The binder covered a patch of a Fictibacillus glutathione transferase formed by two helical stretches and nearby loops. This surface mixed acidic side chains and small polar residues with a few hydrophobic ones.

Target sequence: MPIRGINHLTLTVSSLTRSLSFYVDVLGAVLIHRGRTDAYIEWGPVWICLLERGEDNRAEAGKAGMDHVAFTISDSDFDEAVETLKASSVSIIRGPVIRGDGRCVNFVDPDGIQLELNTGSLAGRMKVWG

The starting design was a helical minibinder of 94 residues: GLSEPSKKLMKILGISEKEANELVKKAEKIYDKLKPEEKYLFFFGKEGFVNSVVNLIEIAASKGVSPEELAKRLYEKNKGRKMKLLEKVMKELQ

In silico complex, binder last:
């Protein structure tokens, strides 16, 4: 199947208002559409759909499913992005660390959905291992 | 008493316990005067706000710049309203 990329991501969230405050007001995503229980945002070139469901529908560690999503950021923007996460009191759960010829940092949104910023590529990652 | 934010400020800035407690109280008063839409930006309420203030001061000290200048720089890169508000807060805390 000749896929050409990721079209969008859909995230289930417990509060649309709280999640929009995180993605738009902390991370700098652009709000495109807001309905009663859904919203579309753009974070850089990435379309993210937020779907509001009831409280307590948070992601749980150890269950099968999506572990995290990684987003590309340039190496020149990485340090200030990490500083923004820290100054905004975002929960950083791993990193910043070096992985291959790139760097990454992992953090969680208000519902515990794990996100990653990564400066590297698969090709760069594989150079360390041959 | 000596809160975790005050302990951090003493370590970062080399100030007295009294000075650190006064700075934390000033930050708390600023939070109390925020509009409801501004308070949304701090998921853990007043405690989260104070932590953001202290973290910004810590990073600014490590870089040798003012917290206001750091917040301004970070806003220019990320365009998030939380950092723009923190720039205003740092100016008021001076």
């Amino acid at each position: 199947m000749p896929i050409r990329g990721i079209n969008h991501l859909t995230l289930t969230v417990s509060s649309l208002t709280r999640s929009l405050s995180f993605y738009v007001d902390v991370l700098g995503a652009v709000l495109i559409h807001r309905g009663r229980t859904d919203a579309y945002i753009e974070w850089g070139p990435v379309w993210i759909c937020l779907l509001e469901r009831g409280e307590d529908n948070r992601a749980e560690a150890g269950k099968a499913g999506m572990d995290h999503v990684a987003f590309t950021i340039s190496d020149s923007d990485f340090d200030e992005a990490v500083e923004t996460l820290k100054a905004s009191s975002v929960s950083i759960i791993r990193g910043p660390v070096i992985r291959g010829d790139g760097r990454c940092v992992n953090f969680v949104d208000p519902d515990g959905i794990q996100l990653e910023l990564n400066t590297g590529s698969l090709a760069g990652r594989m150079k360390v291992w041959g | 008493g000596l809160s975790e934010p005050s302990k951090k400020l003493m370590k970062i800035l080399g100030i007295s316990e009294k000075e650190a407690n006064e700075l934390v109280k000033k930050a708390e008063k600023i939070y109390d005067k925020l509009k409801p839409e501004e308070k949304y930006l701090f998921f853990f309420g007043k405690e989260g706000f104070v932590n953001s203030v202290v973290n910004l001061i810590e990073i600014a000290a490590s870089k040798g710049v003012s917290p206001e200048e750091l917040a301004k720089r970070l806003y220019e890169k990320n365009k998030g309203r939380k950092m723009k508000l923190l720039e205003k807060v740092m100016k008021e805390l001076q």

All structures, and all verdicts on whether a mutation strengthened, weakened or maintained binding, were computed rather than measured. Each round mutated the best design so far, called the reference, and was compared with it.

## Round 1

V50T, R81A and E87Y together ranked far worse than the starting design. Binder Arg81, in helix 6, had held target Asp25 through a salt bridge, packing and a hydrogen bond between backbones, while binder Val50 and Glu87 had no stable target contacts. Alanine cannot form the salt bridge, which may have mattered, but the variant could not be placed reliably on the target, and the other mutations could have disturbed the fold.

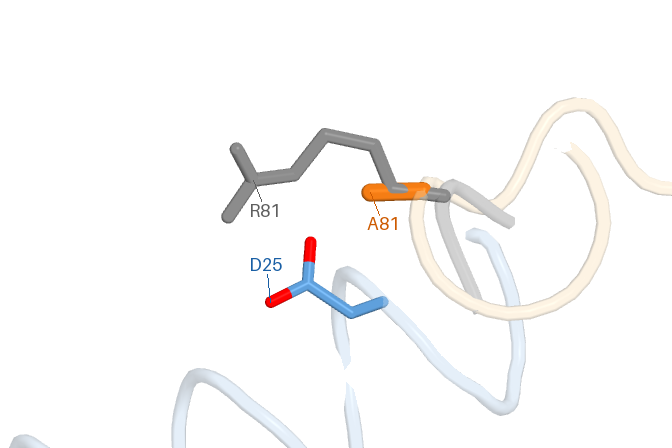
R81A beside target Asp25, with the old side chain in gray, the new one in orange and the target in blue. Only one of the repeated predictions is pictured each time, with dashes for its possible hydrogen bonds; only those that persist from model to model count as bonds in the text.

## Round 2

The pair S52T and N78H was expected to reduce affinity sharply. Binder Ser52, in helix 4, had hydrogen-bonded to target Ser89 and the backbone of target Ala87, and binder Asn78, in helix 5, had rested against target Thr84. Both replacements added bulk, so crowding was a plausible cause, though no trustworthy model of the complex emerged to show it.

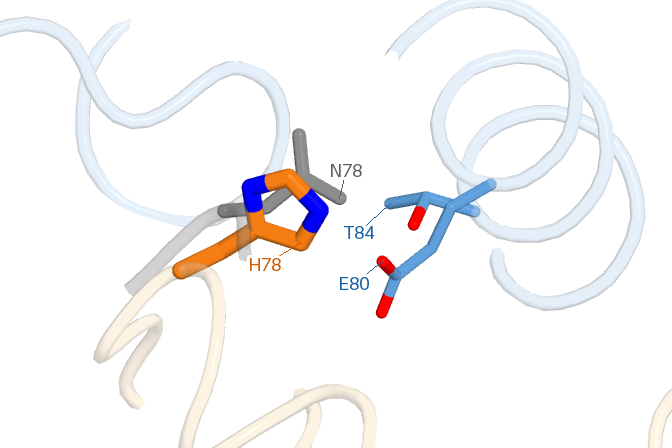
N78H with target Glu80 and Thr84.

## Round 3

Combining I59L, N78G and G80K was expected to hurt binding badly. Binder Ile59 had packed against target Glu83, and binder Gly80 lay in a loop that grazed target Val24, Asp25, Val26 and Gly28. The variant's binding mode was uncertain. Putting glycine into helix 5 while taking it out of the loop might have loosened the helix and strained the turn.

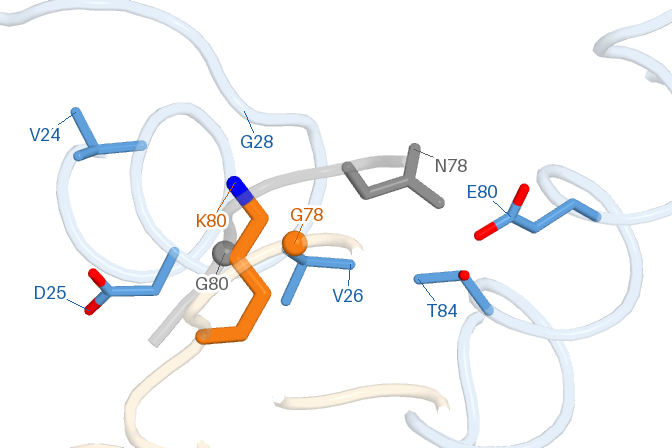
G80K and N78G near target Val24, Asp25, Val26, Gly28, Glu80 and Thr84.

## Round 4

With L41F, N55Y and K63Y, the design ranked much worse. In the reference, binder Leu41 touched target Asp25, binder Asn55 hydrogen-bonded to the backbone of target Lys86, and binder Lys63 formed a salt bridge with target Glu83. Aromatic rings were probably poor substitutes for a short amide and a positive charge, but without a dependable complex the damage could not be traced.

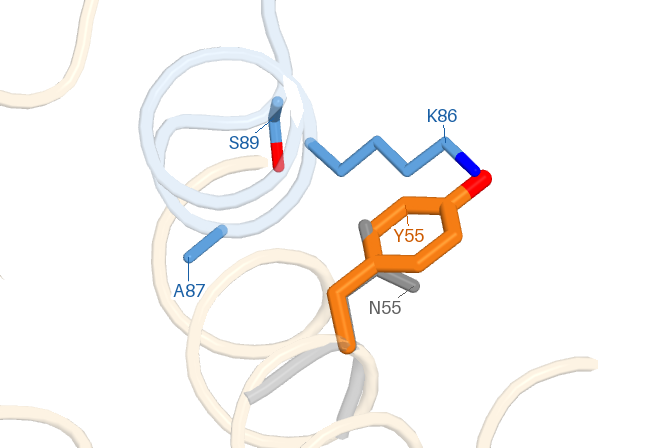
N55Y with target Lys86, Ala87 and Ser89.

## Round 5

L41Y, F43Q and G48P left the ranking about level, and the starting design remained the reference. Binder Phe43, in a loop, had packed against target Arg18, Ser21, Phe22 and Val26, whereas glutamine made no lasting contact. Binder Tyr41 still met target Asp25, and binder Pro48 only brushed target Ser89, as glycine had.

Elsewhere, binder Ser52 lost its backbone hydrogen bond to target Ser89, while binder Tyr40 gained packing against target Thr17 and Ser21. That gain may have offset the losses.

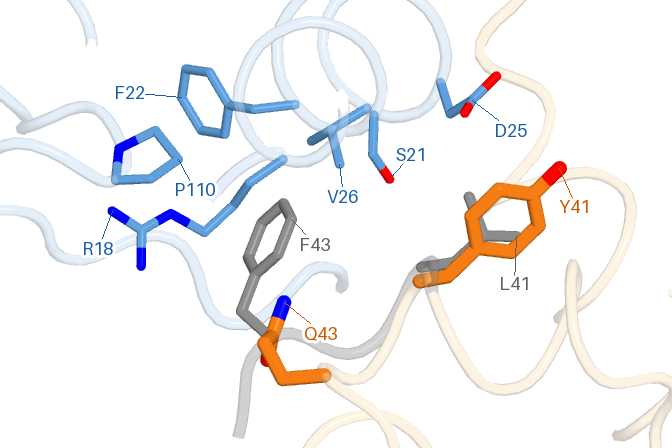
F43Q and L41Y with target Arg18, Ser21, Phe22, Asp25, Val26 and Pro110.

## Round 6

F43M, F44Y and N78S were together expected to enhance affinity, and all three entered the reference. Binder Met43 lay against target Pro110 in place of phenylalanine's partners. Binder Tyr44 just reached target Ser89, where Phe44 had made no consistent contact. Binder Ser78 traded packing against target Thr84 for glancing contact with target Val26, Leu27, Gly28 and Thr84, and binder Tyr40 picked up target Thr17.

A flexible methionine and a smaller serine may have let the surfaces settle together, but the contacts gave no clear explanation, and no single mutation could be credited.

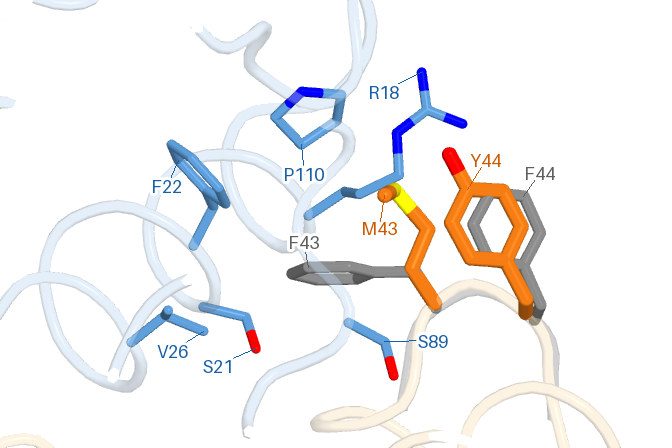
F43M and F44Y with target Arg18, Ser21, Phe22, Val26, Ser89 and Pro110.

## Round 7

M43Y alone ranked worse and was dropped. Binder Tyr43 packed against target Pro110, just as methionine had. In this background the larger, stiffer side chain found no additional partner, so it may have incurred a cost of fitting in with nothing to repay it.

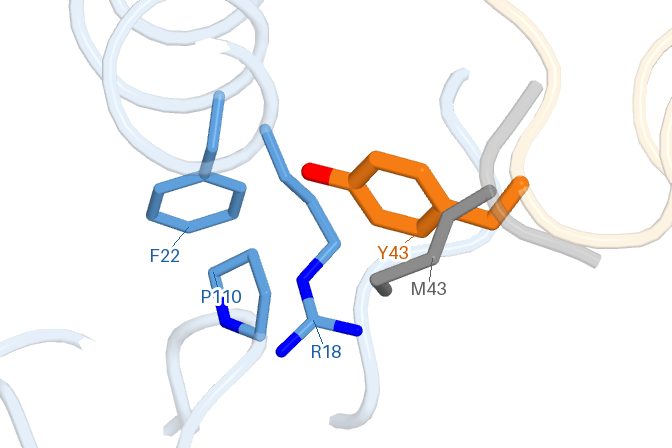
M43Y with target Arg18, Phe22 and Pro110.

## Round 8

S52A with L74N was expected to hurt binding severely. Alanine removed the hydroxyl that binder Ser52 had offered to target Ala87 and Ser89. Binder Leu74, in helix 5, had lain against target Glu80 and Glu83, whose side chains have nonpolar stems that suit leucine better than a polar amide. Either loss could have been responsible, and the variant had no convincing placement.

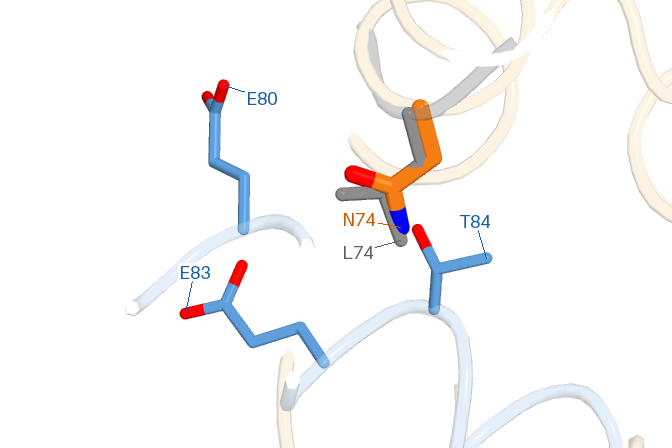
L74N laid onto the earlier design's pose, with target Glu80, Glu83 and Thr84.

## Round 9

The K63Y and L74A variant ranked far below the reference. Both binder positions had converged on target Glu83, with Lys63 supplying a countercharge and Leu74 a nonpolar surface. Tyrosine lacked the charge and alanine the reach. No reliable complex was obtained, so a weakened hold on this acidic helix remained an inference.

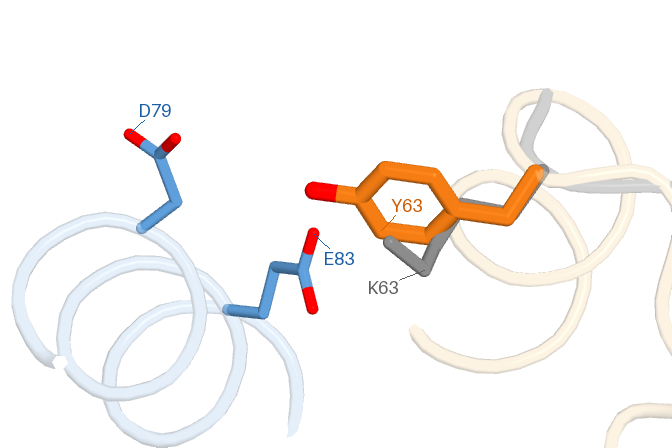
K63Y laid onto the earlier design's pose, with target Asp79 and Glu83.

## Round 10

The single mutation K82Q was expected to help binding and was carried forward. Binder Lys82, in helix 6, had packed against target Val26 and Ser88 and hydrogen-bonded to the backbone of the latter. Glutamine kept the Val26 contact and the main-chain hydrogen bond with target Asp25, but now bonded to the Ser88 side chain. Binder Met43 also gained contact with target Phe22. A shorter, neutral amide may have suited this spot, between a valine and a serine, better than a charged amine.

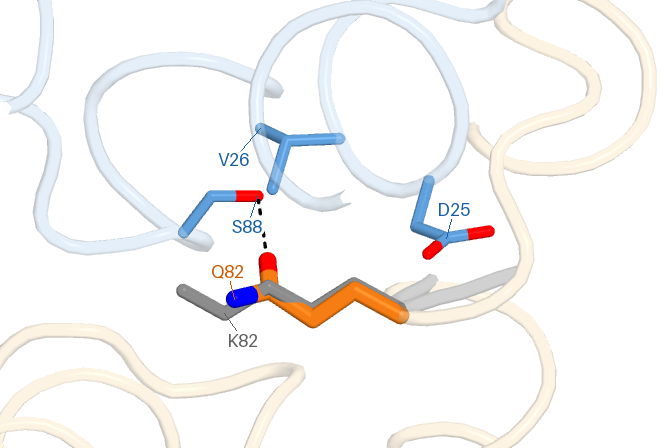
K82Q with target Asp25, Val26 and Ser88.

## Round 11

Y40R was expected to leave affinity essentially unchanged and was not kept. Binder Tyr40, in helix 3, had hydrogen-bonded to target Ser21 through its backbone, and arginine did the same. A main-chain bond needs no particular side chain, which probably explained the tolerance.

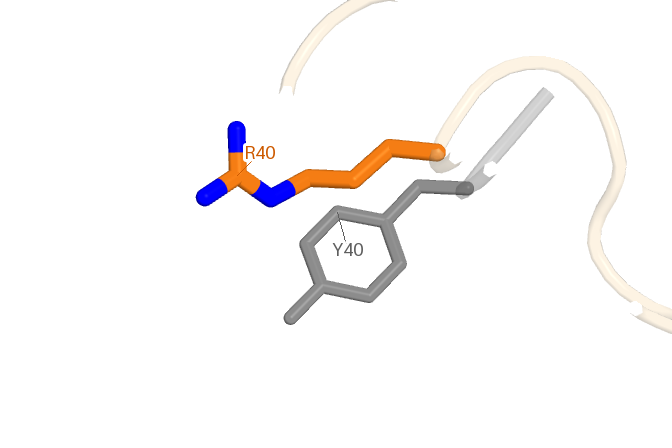
Y40R, with no target residue close enough to be drawn.

## Round 12

Introducing S52W and S78H was expected to reduce affinity greatly. Binder Ser52 had sat within hydrogen-bonding distance of the target backbone, where an indole ring would probably struggle to fit. Binder Ser78 had only skimmed the surface around target Thr84, but histidine added bulk there too. The variant's position on the target was unresolved, and the two effects could not be separated.

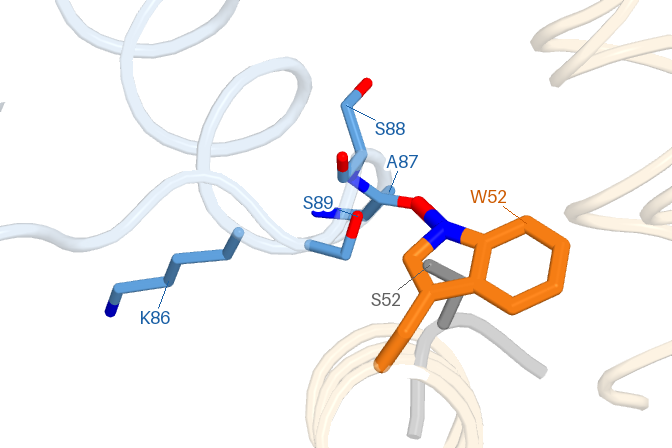
S52W with target Lys86, Ala87, Ser88 and Ser89.

## Round 13

Q82F ranked on a par with the reference, so glutamine stayed. Binder Phe82 preserved the backbone bond with target Asp25 and the contact with target Val26, and replaced the hydrogen bond to target Ser88 with packing. Binder Tyr40 exchanged its backbone bond to target Ser21 for packing there and a hydrogen bond to the backbone of target Arg18. Nonpolar contact apparently could stand in for the polar one at binder position 82.

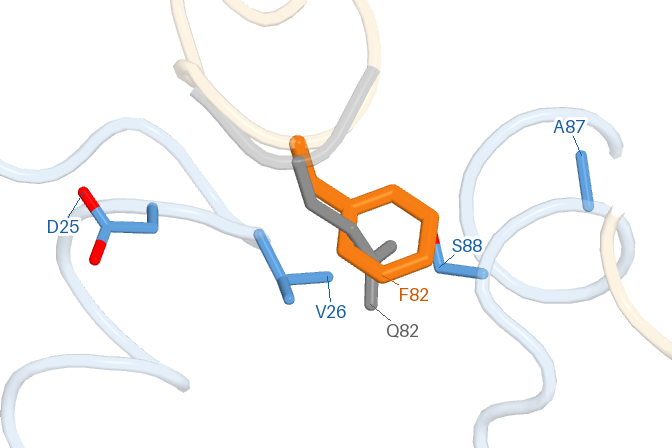
Q82F with target Asp25, Val26, Ala87 and Ser88.

## Round 14

Y40N, M43W and R81K were together expected neither to help nor to hurt, and none was retained. Binder Trp43 added target Arg18 and Val26 to methionine's partners, target Phe22 and Pro110. Binder Lys81 kept the backbone bond with target Asp25 but packed against it without arginine's salt bridge, and binder Asn40 kept the backbone bond to target Ser21. The broader packing and the lost ion pair may have cancelled out.

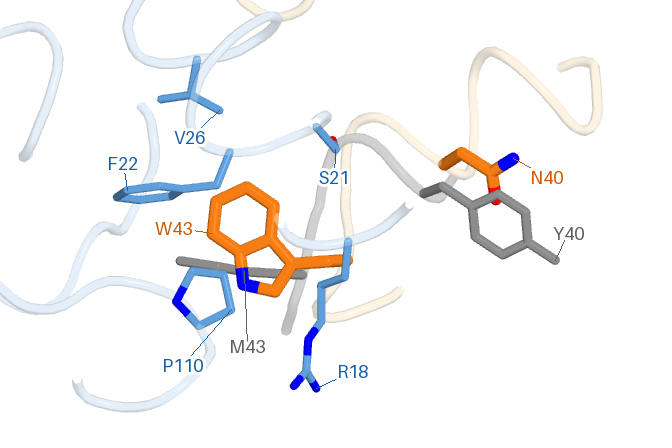
M43W and Y40N with target Arg18, Ser21, Phe22, Val26 and Pro110.

## Round 15

A variant carrying I59H, G80Q and M83N ranked far worse. Binder Ile59 had packed against target Glu83 and Ala87, binder Met83 had met target Thr84, and binder Gly80 had lightly touched the surface around target Asp25. No credible binding mode was found. Making two hydrophobic residues polar may have weakened the packing, and losing glycine may have restricted the loop.

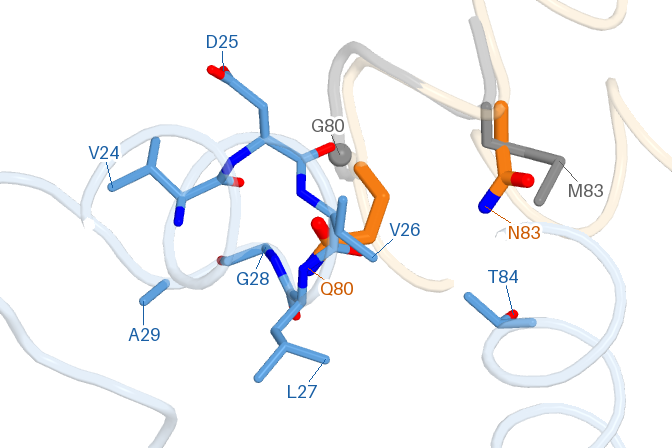
G80Q and M83N laid onto the earlier design's pose, with target Val24 through Ala29 and Thr84.

## Round 16

M43Y paired with N51Q was expected to enhance affinity, and the variant became the reference. Binder Tyr43 kept methionine's contacts with target Phe22 and Pro110 and extended to target Arg18 and Val26. Binder Gln51, one methylene longer than asparagine, turned a marginal contact with target Ser89 into packing. Binder Leu41 gained a backbone hydrogen bond to target Ser21, and binder Tyr44 now leaned on target Ser88 and bonded to its backbone.

M43Y had ranked worse in round 7, when the ring reached only target Pro110. Binder Gln51, Gln82 or both may have helped seat it this time, although N51Q was never tested alone and could have supplied the gain itself.

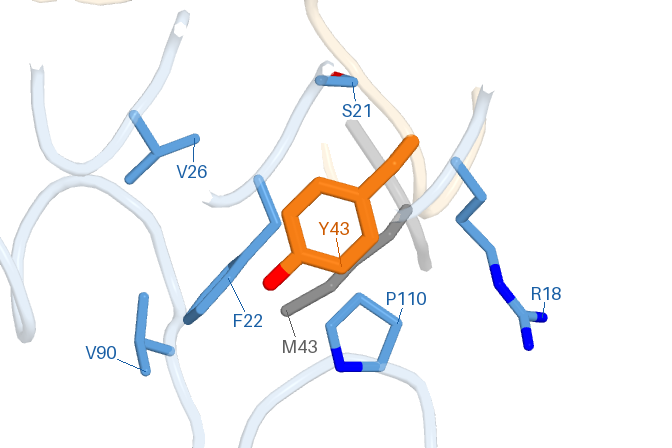
M43Y with target Arg18, Ser21, Phe22, Val26, Val90 and Pro110.

## The resulting design

The best design was that of round 16, which differed from the start by F43Y, F44Y, N51Q, N78S and K82Q. It ranked far better than the starting design, and its interface was predicted with confidence.

Final sequence: GLSEPSKKLMKILGISEKEANELVKKAEKIYDKLKPEEKYLFYYGKEGFVQSVVNLIEIAASKGVSPEELAKRLYEKSKGRQMKLLEKVMKELQ

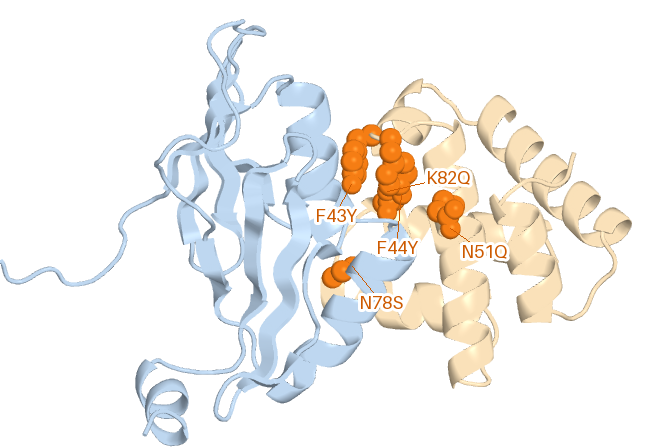
The whole final complex, with the target in pale blue, the binder in pale orange and the side chains that differ from the start as orange spheres.

Along the target's acidic helix, the predictions favored positive charges beside aliphatic packing. Binder Lys63 and Lys77 paired with target Glu83 and Asp77, respectively, with binder Ile59 and Leu74 packed alongside. Where that helix ended, at target Lys86 to Ser89, they favored hydrogen bonds from binder Ser52, Asn55 and Tyr44, with binder Gln51 packing nearby.

On the other helical stretch, binder positions 40, 41, 81 and 82 made backbone hydrogen bonds to target Ser21 or Asp25 and tolerated some substitution. Neutral glutamine or phenylalanine was preferred to lysine at binder position 82. Binder Tyr43 covered the patch around target Phe22, Val26 and Pro110, but its value depended on the surrounding sequence, and more contact there did not always mean a better rank.

The predictions disfavored combinations that replaced binder Ser52, Ile59, Lys63 or Gly80, shortened binder Leu74, or put histidine or glycine at binder position 78. The same held for the sets containing R81A, N55Y or M83N. All of these came with other mutations, so they marked places for caution without showing that any one residue was essential.